The target is a putative metal-binding protein from environmental samples, possibly a single domain of it.

Target sequence: MAEARELALSSRFVKVRSGKLEVWVYLGPREDHLLVAAGHPKEMGKAAEEPVYCSCEAFQLRFISEERSLACKHVHALRLVLRGLATHTEVELKDPGQLAEIINEVIDIGRSVTLRKVLSGLVNDSPS

Starting nanobody (VHH), numbered sequentially along the chain: EVQLVESGGGLVQAGGSLRLSCVASGITISNRNMAWYRQPPGNERDWVATIDSGGANYADSVKGRFTVSRDNAKNTLYLQMNSLEPEDTATYYCWDLVYDIWGQGTLVTVSS

Modelled complex:
């Protein structure tokens, strides 16, 4: 739990949306990871989303070994972010193709250049 | 070209202090999500501190001893390290989240 708190506080989670499609990306120092959260809002006091998937090796190994806990440090950290205990970045994409490209880059390569380009467009950098 | 260059590392006795600098070029550091990491010998890089527009956050192992700050006029990120301990021995790196760019690192060695 302390490790998850530190991951959440490092402000490296991005919610990426295109219409009704939504994923989370953890932008790590070595690898990016894809996360998925799910939940159903209630009419009153909406139920919080819960992280249900992470593409990291630790999560995959626990899933394969059928361990009772399918949580990795990234899942625990995202839970803290979803509870509002840490900040995150949100981006909205008009083109679902760009969302698919980001997902493919994370899964196939382990780092999304496309997402970083989207984020750099949100930061007002001066020309060099 | 975006570049980050760390400096200020060296040998220090336990209980001592050092200030690390990370000079940025090609980007303006104000309000950016930037971080300090450290890599102890033979280990992975560990998160030390993050600074963004909302302030700074620290790893539990350094909280109260280390302070991250920035000087926008000098385009420089700082890490002030006080009450240094031998376990703080590491190569320290600065990192920009958006550009996913690292400096080359600066070595800090804390002797007992």
């Amino acid at each position: 739990m302390a490790e998850a708190r530190e991951l959440a506080l490092s402000s490296r989670f991005v919610k990426v949306r295109s219409g009704k499609l939504e994923v989370w990306v953890y932008l790590g120092p070595r690898e990016d990871h894809l996360l998925v959260a799910a939940g159903h809002p209630k009419e009153m006091g909406k139920a919080a989303e819960e992280p249900v998937y992470c593409s990291c090796e630790a999560f995959q190994l626990r899933f394969i070994s059928e361990e009772r806990s399918l949580a990795c440090k990234h899942v625990h950290a995202l839970r803290l972010v979803l509870r509002g205990l840490a900040t995150h970045t949100e981006v909205e994409l008009k083109d679902p193709g760009q969302l698919a490209e980001i997902i493919n880059e994370v899964i196939d390569i382990g780092r999304s250049v496309t997402l970083r380009k989207v984020l750099s467009g949100l930061v007002n950098d001066s020309p060099s | 070209e975006v570049q980050l260059v760390e400096s200020g590392g060296g040998l220090v006795q336990a209980g001592g202090s050092l200030r690390l600098s990370c000079v940025a070029s090609g980007i303006t550091i104000s309000n950016r999500n930037m971080a300090w990491y450290r890599q102890p010998p033979g280990n992975e890089r560990d998160w030390v501190a993050t600074i963004d527009s909302g302030g700074a956050n620290y790893a539990d192992s350094v909280k109260g001893r280390f302070t991250v700050s920035r000087d926008n006029a000098k385009n420089t990120l700082y890490l002030q390290m006080n009450s240094l301990e031998p376990e703080d021995t590491a190569t320290y790196y600065c990192w920009d989240l958006v550009y996913d760019i690292w400096g080359q690192g600066t070595l800090v060695t804390v002797s007992s």

All structures and all gains or losses in binding described here were computed, and none was checked by experiment.

## Variant 1: A59Y

A59Y, in the binder's CDR2, was predicted to weaken binding. Alanine had only grazed target E6, on a helix, and with tyrosine the complex could not be modelled reliably. A large ring may not have fitted so close to the helix. The starting design remained the current lead.

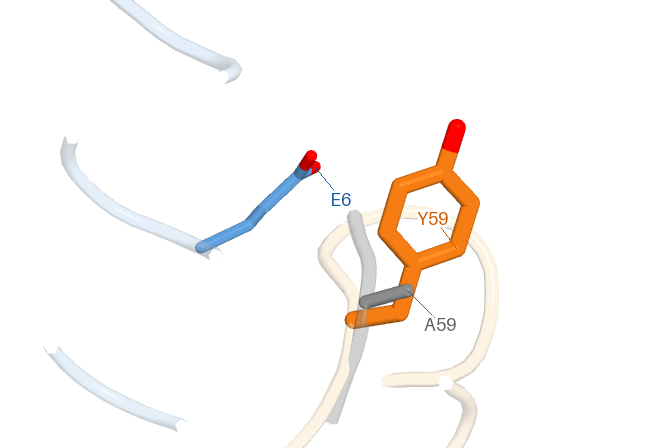
A59Y beside target E6, with the old side chain gray, the new one orange and target residues blue. These views use one predicted model apiece and draw its polar contacts as dashes; the text goes by what most predictions agree on, which may be fewer bonds.

## Variant 2: D52S/N57L

The CDR2 pair D52S/N57L was predicted to bind far worse. Binder D52 had hydrogen-bonded to target S11, and binder N57 had rested against target L9. The variant had no dependable pose. Serine may have been too short to keep the bond, or leucine may have fitted poorly, but the two effects could not be separated.

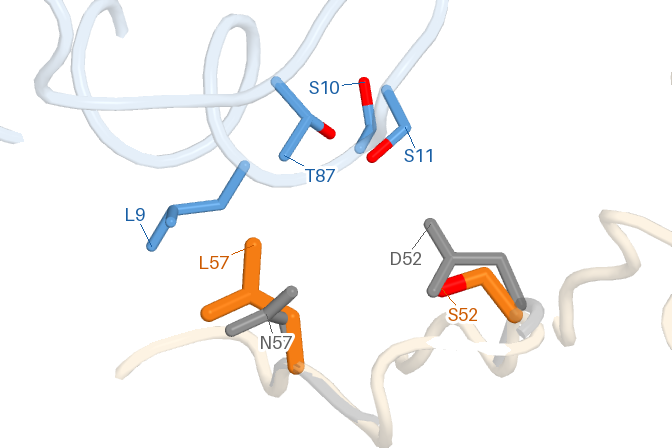
D52S/N57L laid onto the earlier design's pose, with target L9, S10, S11 and T87.

## Variant 3: N33H/G54N

For N33H/G54N, in CDR1 and CDR2, the predicted effect was negative. Binder N33 had hydrogen-bonded to the backbone of target S11, while binder G54 had no consistent partner. The variant's placement was uncertain. A histidine ring might have disturbed that bond, or losing glycine might have strained CDR2.

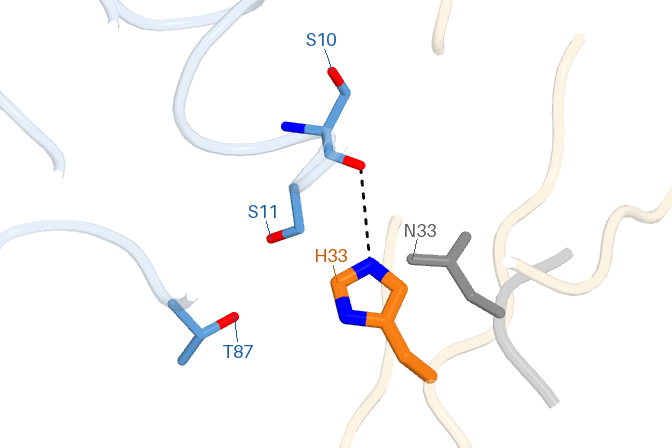
N33H near target S10, S11 and T87.

## Variant 4: V98E

V98E, in CDR3, was predicted to impair binding severely. Valine had lain against L119 and S120 on a target helix, and no reliable arrangement emerged with glutamate. A carboxylate is costly to strip of water, and a neighboring leucine probably offered nothing in return.

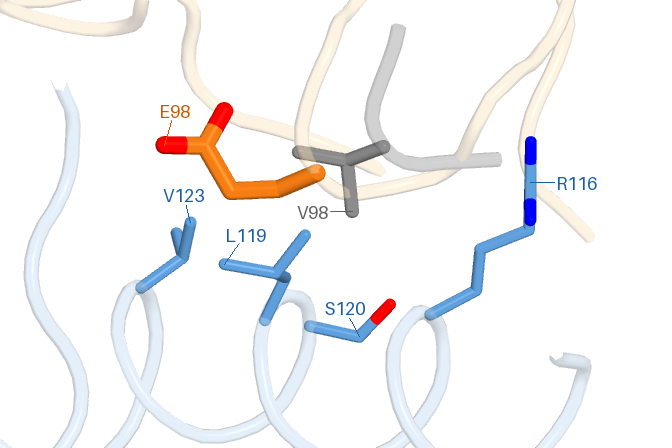
V98E with target R116, L119, S120 and V123.

## Variant 5: T50S

The CDR2 variant T50S was expected to be a weaker binder. Threonine had packed against target S10, and the serine version could not be placed with confidence. Serine keeps the hydroxyl but lacks the methyl group, which suggested that this small piece of nonpolar surface mattered.

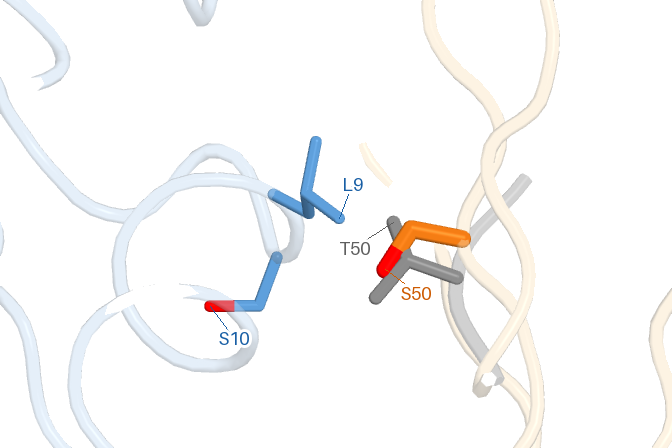
T50S beside target L9 and S10.

## Variant 6: L97V

L97V, in CDR3, was predicted to improve binding and became the current lead. Leucine had touched target R12 and L27, whereas the shorter valine kept only L27, on a strand. Elsewhere, binder W95 gained packing against target G28, and binder R32 lost its salt bridge to target D125. The smaller side chain may have let CDR3 settle differently, although the contacts alone did not explain the gain.

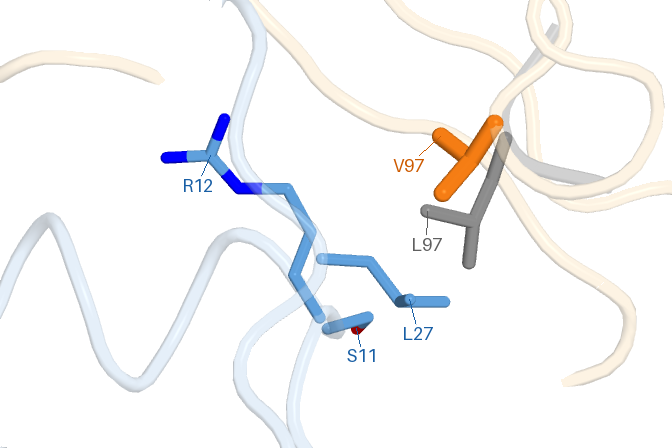
L97V with target S11, R12 and L27.

## Variant 7: A59Y

Added to the L97V lead, A59Y again had a negative predicted effect. Alanine still made only glancing contact with target E6, and tyrosine again left the binding mode unresolved. Seeing this in both backgrounds supported the idea that the position had little room.

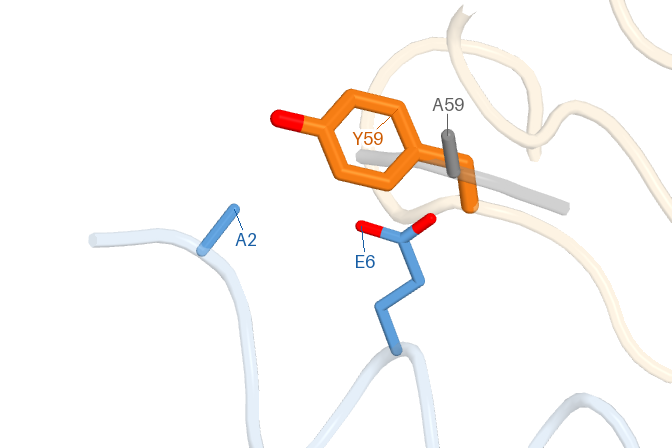
A59Y near target A2 and E6.

## Variant 8: V98L

The CDR3 variant V98L was predicted to bind worse. Valine had contacted both L119 and S120 of the target, but leucine retained only L119. Both side chains are hydrophobic, so shape was the likelier cause: leucine branches farther from the backbone and may have lain less snugly on the helix.

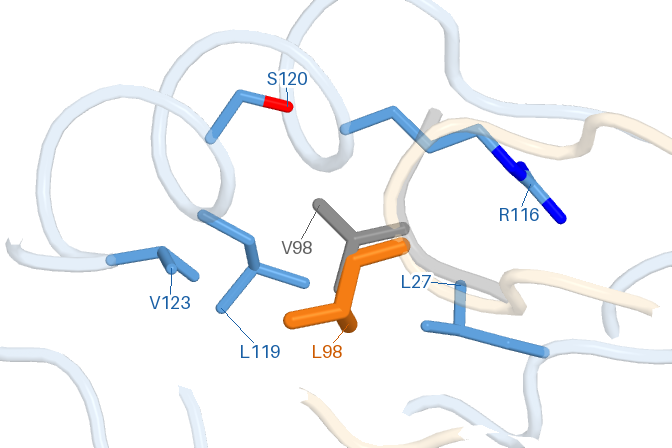
V98L with target L27, R116, L119, S120 and V123.

## Variant 9: Y99F

Y99F, also in CDR3, left predicted binding about the same and was not kept. In the current lead, tyrosine hydrogen-bonded to target N124, while phenylalanine merely brushed target S120. The bond apparently added little, as often happens when water can satisfy the same polar groups.

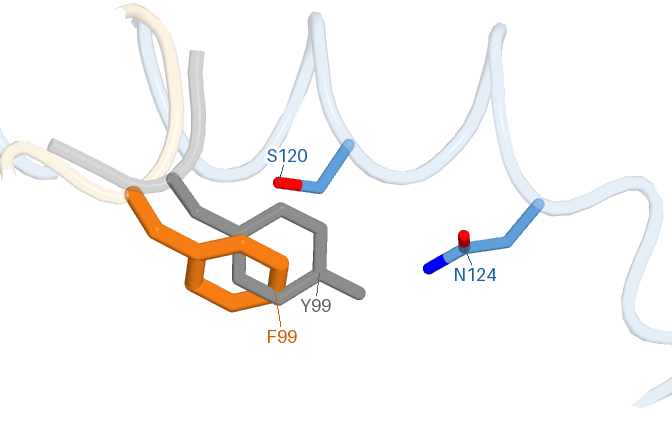
Y99F beside target S120 and N124.

## Variant 10: S30R/N33Q

S30R/N33Q, in CDR1, was predicted to strengthen binding, and both changes joined L97V in the current lead. Binder position 30 had no stable target contact before or after. Binder Q33 kept the hydrogen bond to the backbone of target S11, and also hydrogen-bonded to and packed against R12 in the same loop.

Target R12 changed other partners too, gaining a salt bridge with binder D52 while losing its hydrogen bond to binder Y37 and its packing with binder W95. Binder V98 lost contact with target S120. Glutamine's extra reach was a plausible source of the gain, but neither change was tested alone.

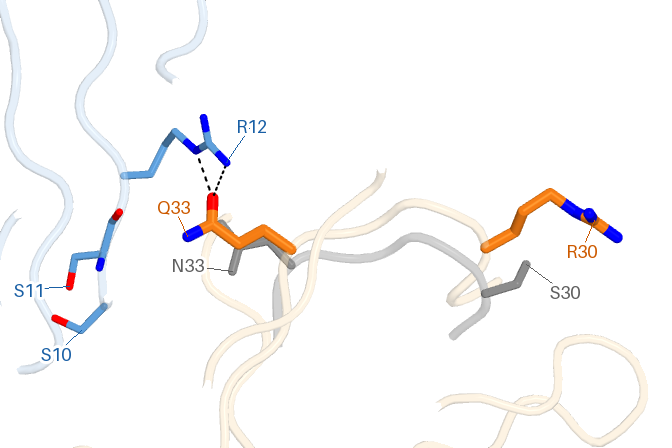
S30R/N33Q with target S10, S11 and R12.

## Variant 11: N57R/V97T

The predicted effect of N57R/V97T, spanning CDR2 and CDR3, was strongly negative. In the current lead, binder N57 lay against target L9, and binder V97 lightly touched target R12, L27 and R116. The variant gave no trustworthy pose. Either a long, charged arginine beside target L9 or a hydroxyl near target L27 could have been responsible.

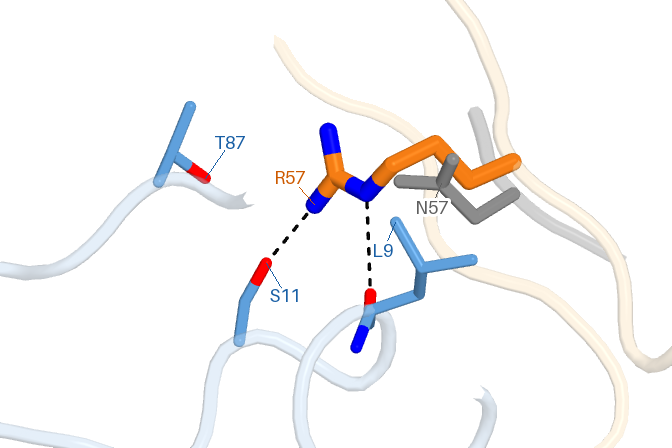
N57R near target L9, S11 and T87.

## Variant 12: T50N

T50N was predicted to impair binding. In the current lead, this CDR2 threonine hydrogen-bonded to the backbone of target S10, whereas asparagine only packed there. Target R12 also lost its contacts with binder Q33 and its salt bridge with binder D52. New contacts evidently did not compensate: binder N57 bonded to the backbone of target L9, the backbone of binder D60 bonded to target E6, and binder W95 met target R12 again.

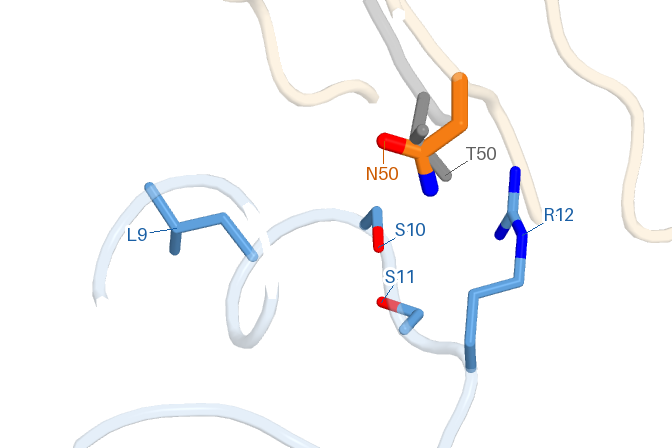
T50N with target L9, S10, S11 and R12.

## Variant 13: T50W

With T50W, the nanobody was expected to be a far weaker binder. The hydroxyl that had bonded to the backbone of target S10 was gone, and no convincing complex was found. Tryptophan was probably too bulky. Together with the serine and asparagine results, this pointed to a site suited to both threonine's shape and its hydroxyl.

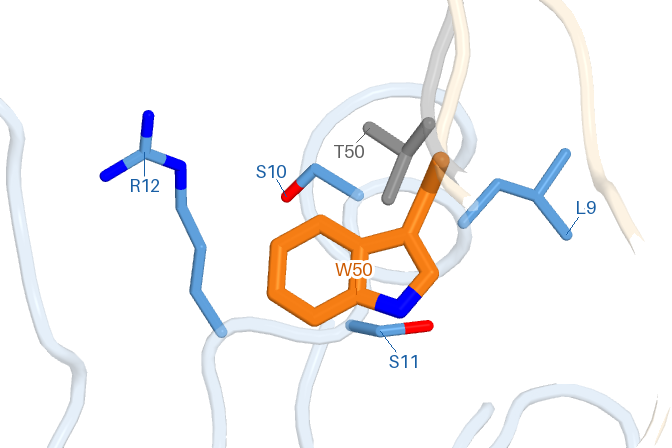
T50W with target L9, S10, S11 and R12.

## Variant 14: V98Y

V98Y, in CDR3, was predicted to improve binding greatly and was carried into the current lead. Valine had packed against target L119 and used its backbone to hydrogen-bond to target R116. Tyrosine lacked that bond but spanned target L119 and V123, one helical turn apart.

CDR1 contacts shifted as well. Binder N31 now touched target V123, and binder R32 hydrogen-bonded to target S120. Binder Q33 traded its hydrogen bonds to target R12 and the S11 backbone for one to the S11 side chain. The broad ring seemed to cover more of the helix's hydrophobic face and may have helped CDR1 engage it.

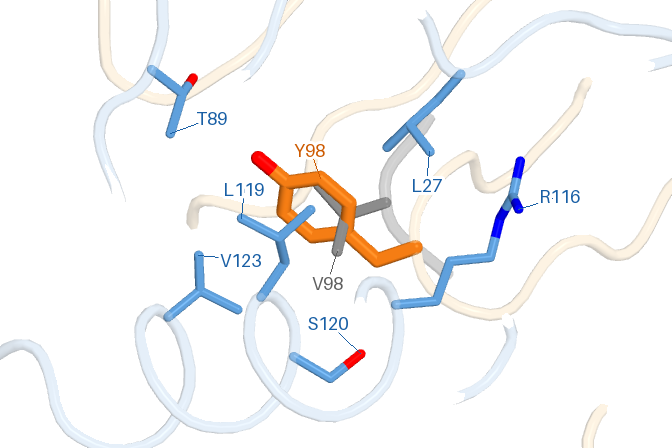
V98Y with target L27, T89, R116, L119, S120 and V123.

## Variant 15: Y98P

Y98P was predicted to weaken binding sharply. It removed the aromatic ring that had covered target L119 and V123, and the binder could no longer be positioned reliably. Proline has little reach and restricts the backbone, so it may also have distorted CDR3.

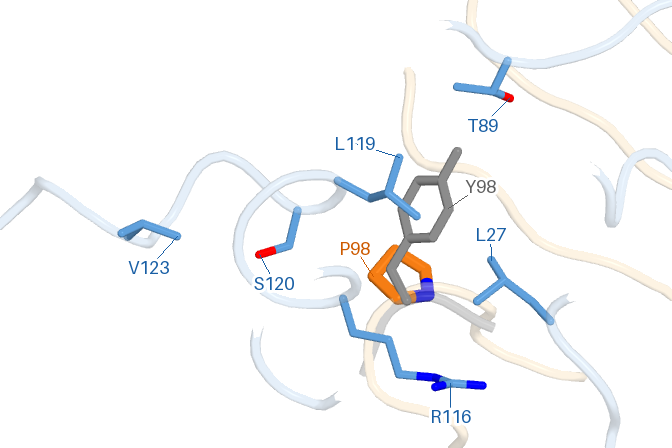
Y98P with target L27, T89, R116, L119, S120 and V123.

## Variant 16: N31L

The CDR1 variant N31L was predicted to bind far worse. Asparagine had rested on target V123, but leucine, although more hydrophobic, made no lasting target contact. The hydrogen bonds from binder R32 to target S120 and from binder Q33 to target S11 disappeared, as did packing between binder D52 and target R12. Asparagine may have supported a loop shape that positioned its neighbors.

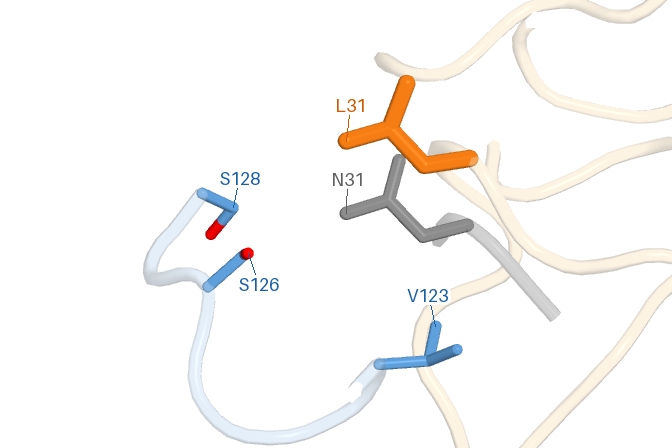
N31L near target V123, S126 and S128.

## Variant 17: Y98L

Y98L had a strongly negative predicted effect. Leucine kept target L119 but missed V123, and the contacts that binder N31, R32 and Q33 had gained with tyrosine vanished. Binder Q33 returned to the backbone of target S11. Binder D60 gained a backbone hydrogen bond to target E6, but their negative charges also came close. This reversal supported the inference that tyrosine helped organize contacts beyond its own.

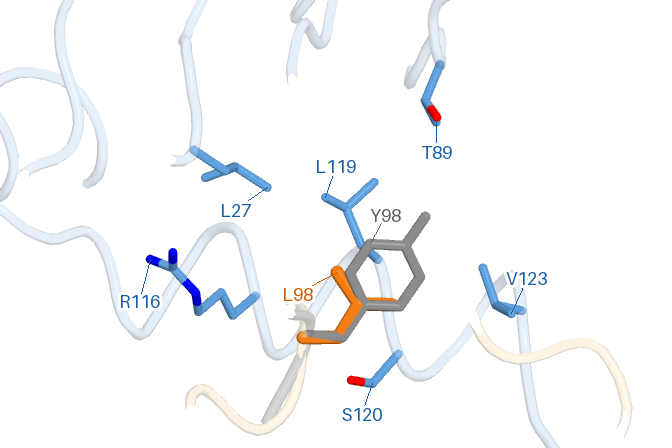
Y98L with target L27, T89, R116, L119, S120 and V123.

## Variant 18: Y98F/D100N

The CDR3 pair Y98F/D100N was expected to give a much weaker binder. Binder Y98 had covered target L119 and V123, while binder D100 had formed a salt bridge with target R111 and lain against R116. The variant's pose was uncertain. Both changes roughly preserved shape, so the missing hydroxyl, the missing charge or both could have mattered.

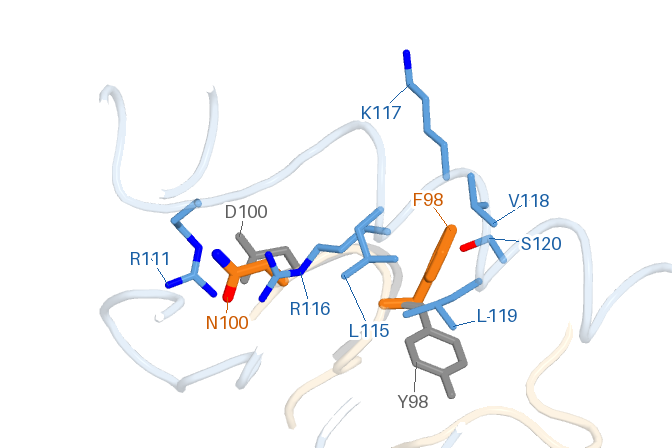
Y98F/D100N laid onto the earlier design's pose, with target residues including R111, R116, L119 and S120.

## Variant 19: G55R/Y98F

G55R/Y98F, in CDR2 and CDR3, was predicted to impair binding greatly. Binder G55 had just skimmed target R12, and binder Y98 had spanned target L119 and V123. No reliable complex emerged. Arginine could have crowded or repelled target R12. Both variants containing Y98F fared badly, hinting at a role for the tyrosine hydroxyl, but that change was never isolated.

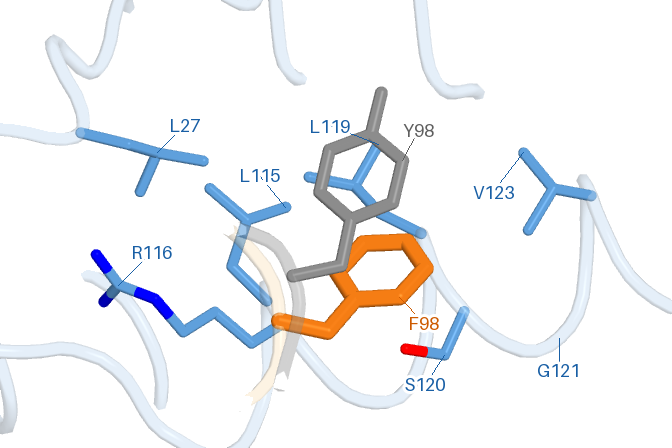
Y98F laid onto the earlier design's pose, with target residues including L27, R116, L119, S120 and V123.

## The final design and what the predictions favored

The best design was variant 14, which carried S30R/N33Q/L97V/V98Y. It was predicted to bind far better than the starting nanobody, and its interface was modelled with confidence.

Final sequence: EVQLVESGGGLVQAGGSLRLSCVASGITIRNRQMAWYRQPPGNERDWVATIDSGGANYADSVKGRFTVSRDNAKNTLYLQMNSLEPEDTATYYCWDVYYDIWGQGTLVTVSS

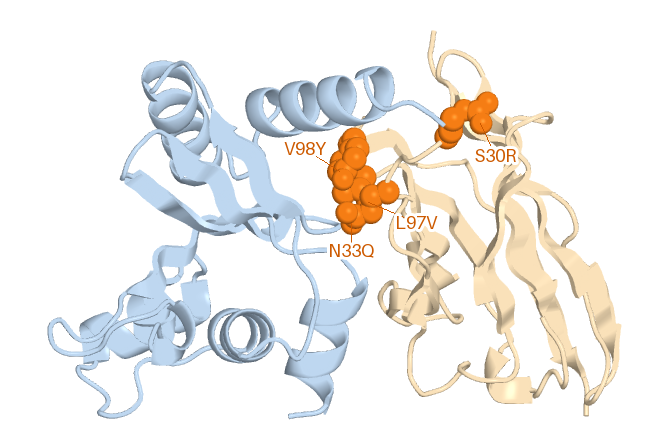
The whole final complex, with the target pale blue, the binder pale orange and side chains that differ from the start as orange spheres.

In CDR3, the predictions favored tyrosine at position 98 across target L119 and V123, the change with the largest computed gain. Beside it, they preferred valine to leucine at 97, where the final design touched target L27 and made a backbone hydrogen bond to target R116. Binder D100 supplied a negative charge for target R111, though it was never changed alone.

In CDR1 and CDR2, they favored polar side chains of particular sizes. Binder N31 and R32 met target V123 and S120, while binder N57, T50, Q33 and D52 engaged target L9, S10, S11 and R12, respectively. Single changes supported N31 and T50 most directly. Binder R30 touched target S128 in the final model, but its own contribution was unknown.

Several untested positions completed the modelled interface. The aromatic binder residues Y37, W95 and W102 gathered around target P29, and binder W47 covered target E6, L9 and S10. The acidic binder residues E44 and D60 paired with target R30 and R5, respectively.

The predictions argued against glutamate, proline or leucine at binder position 98, leucine at 31, tyrosine at 59, and serine, asparagine or tryptophan at 50. They also disfavored D52S/N57L, N33H/G54N, N57R/V97T and both pairs containing Y98F. Overall, they favored a tyrosine on the target's hydrophobic helical face and closely fitted polar contacts from target L9 to R12, with no general reward for added bulk or hydrophobicity.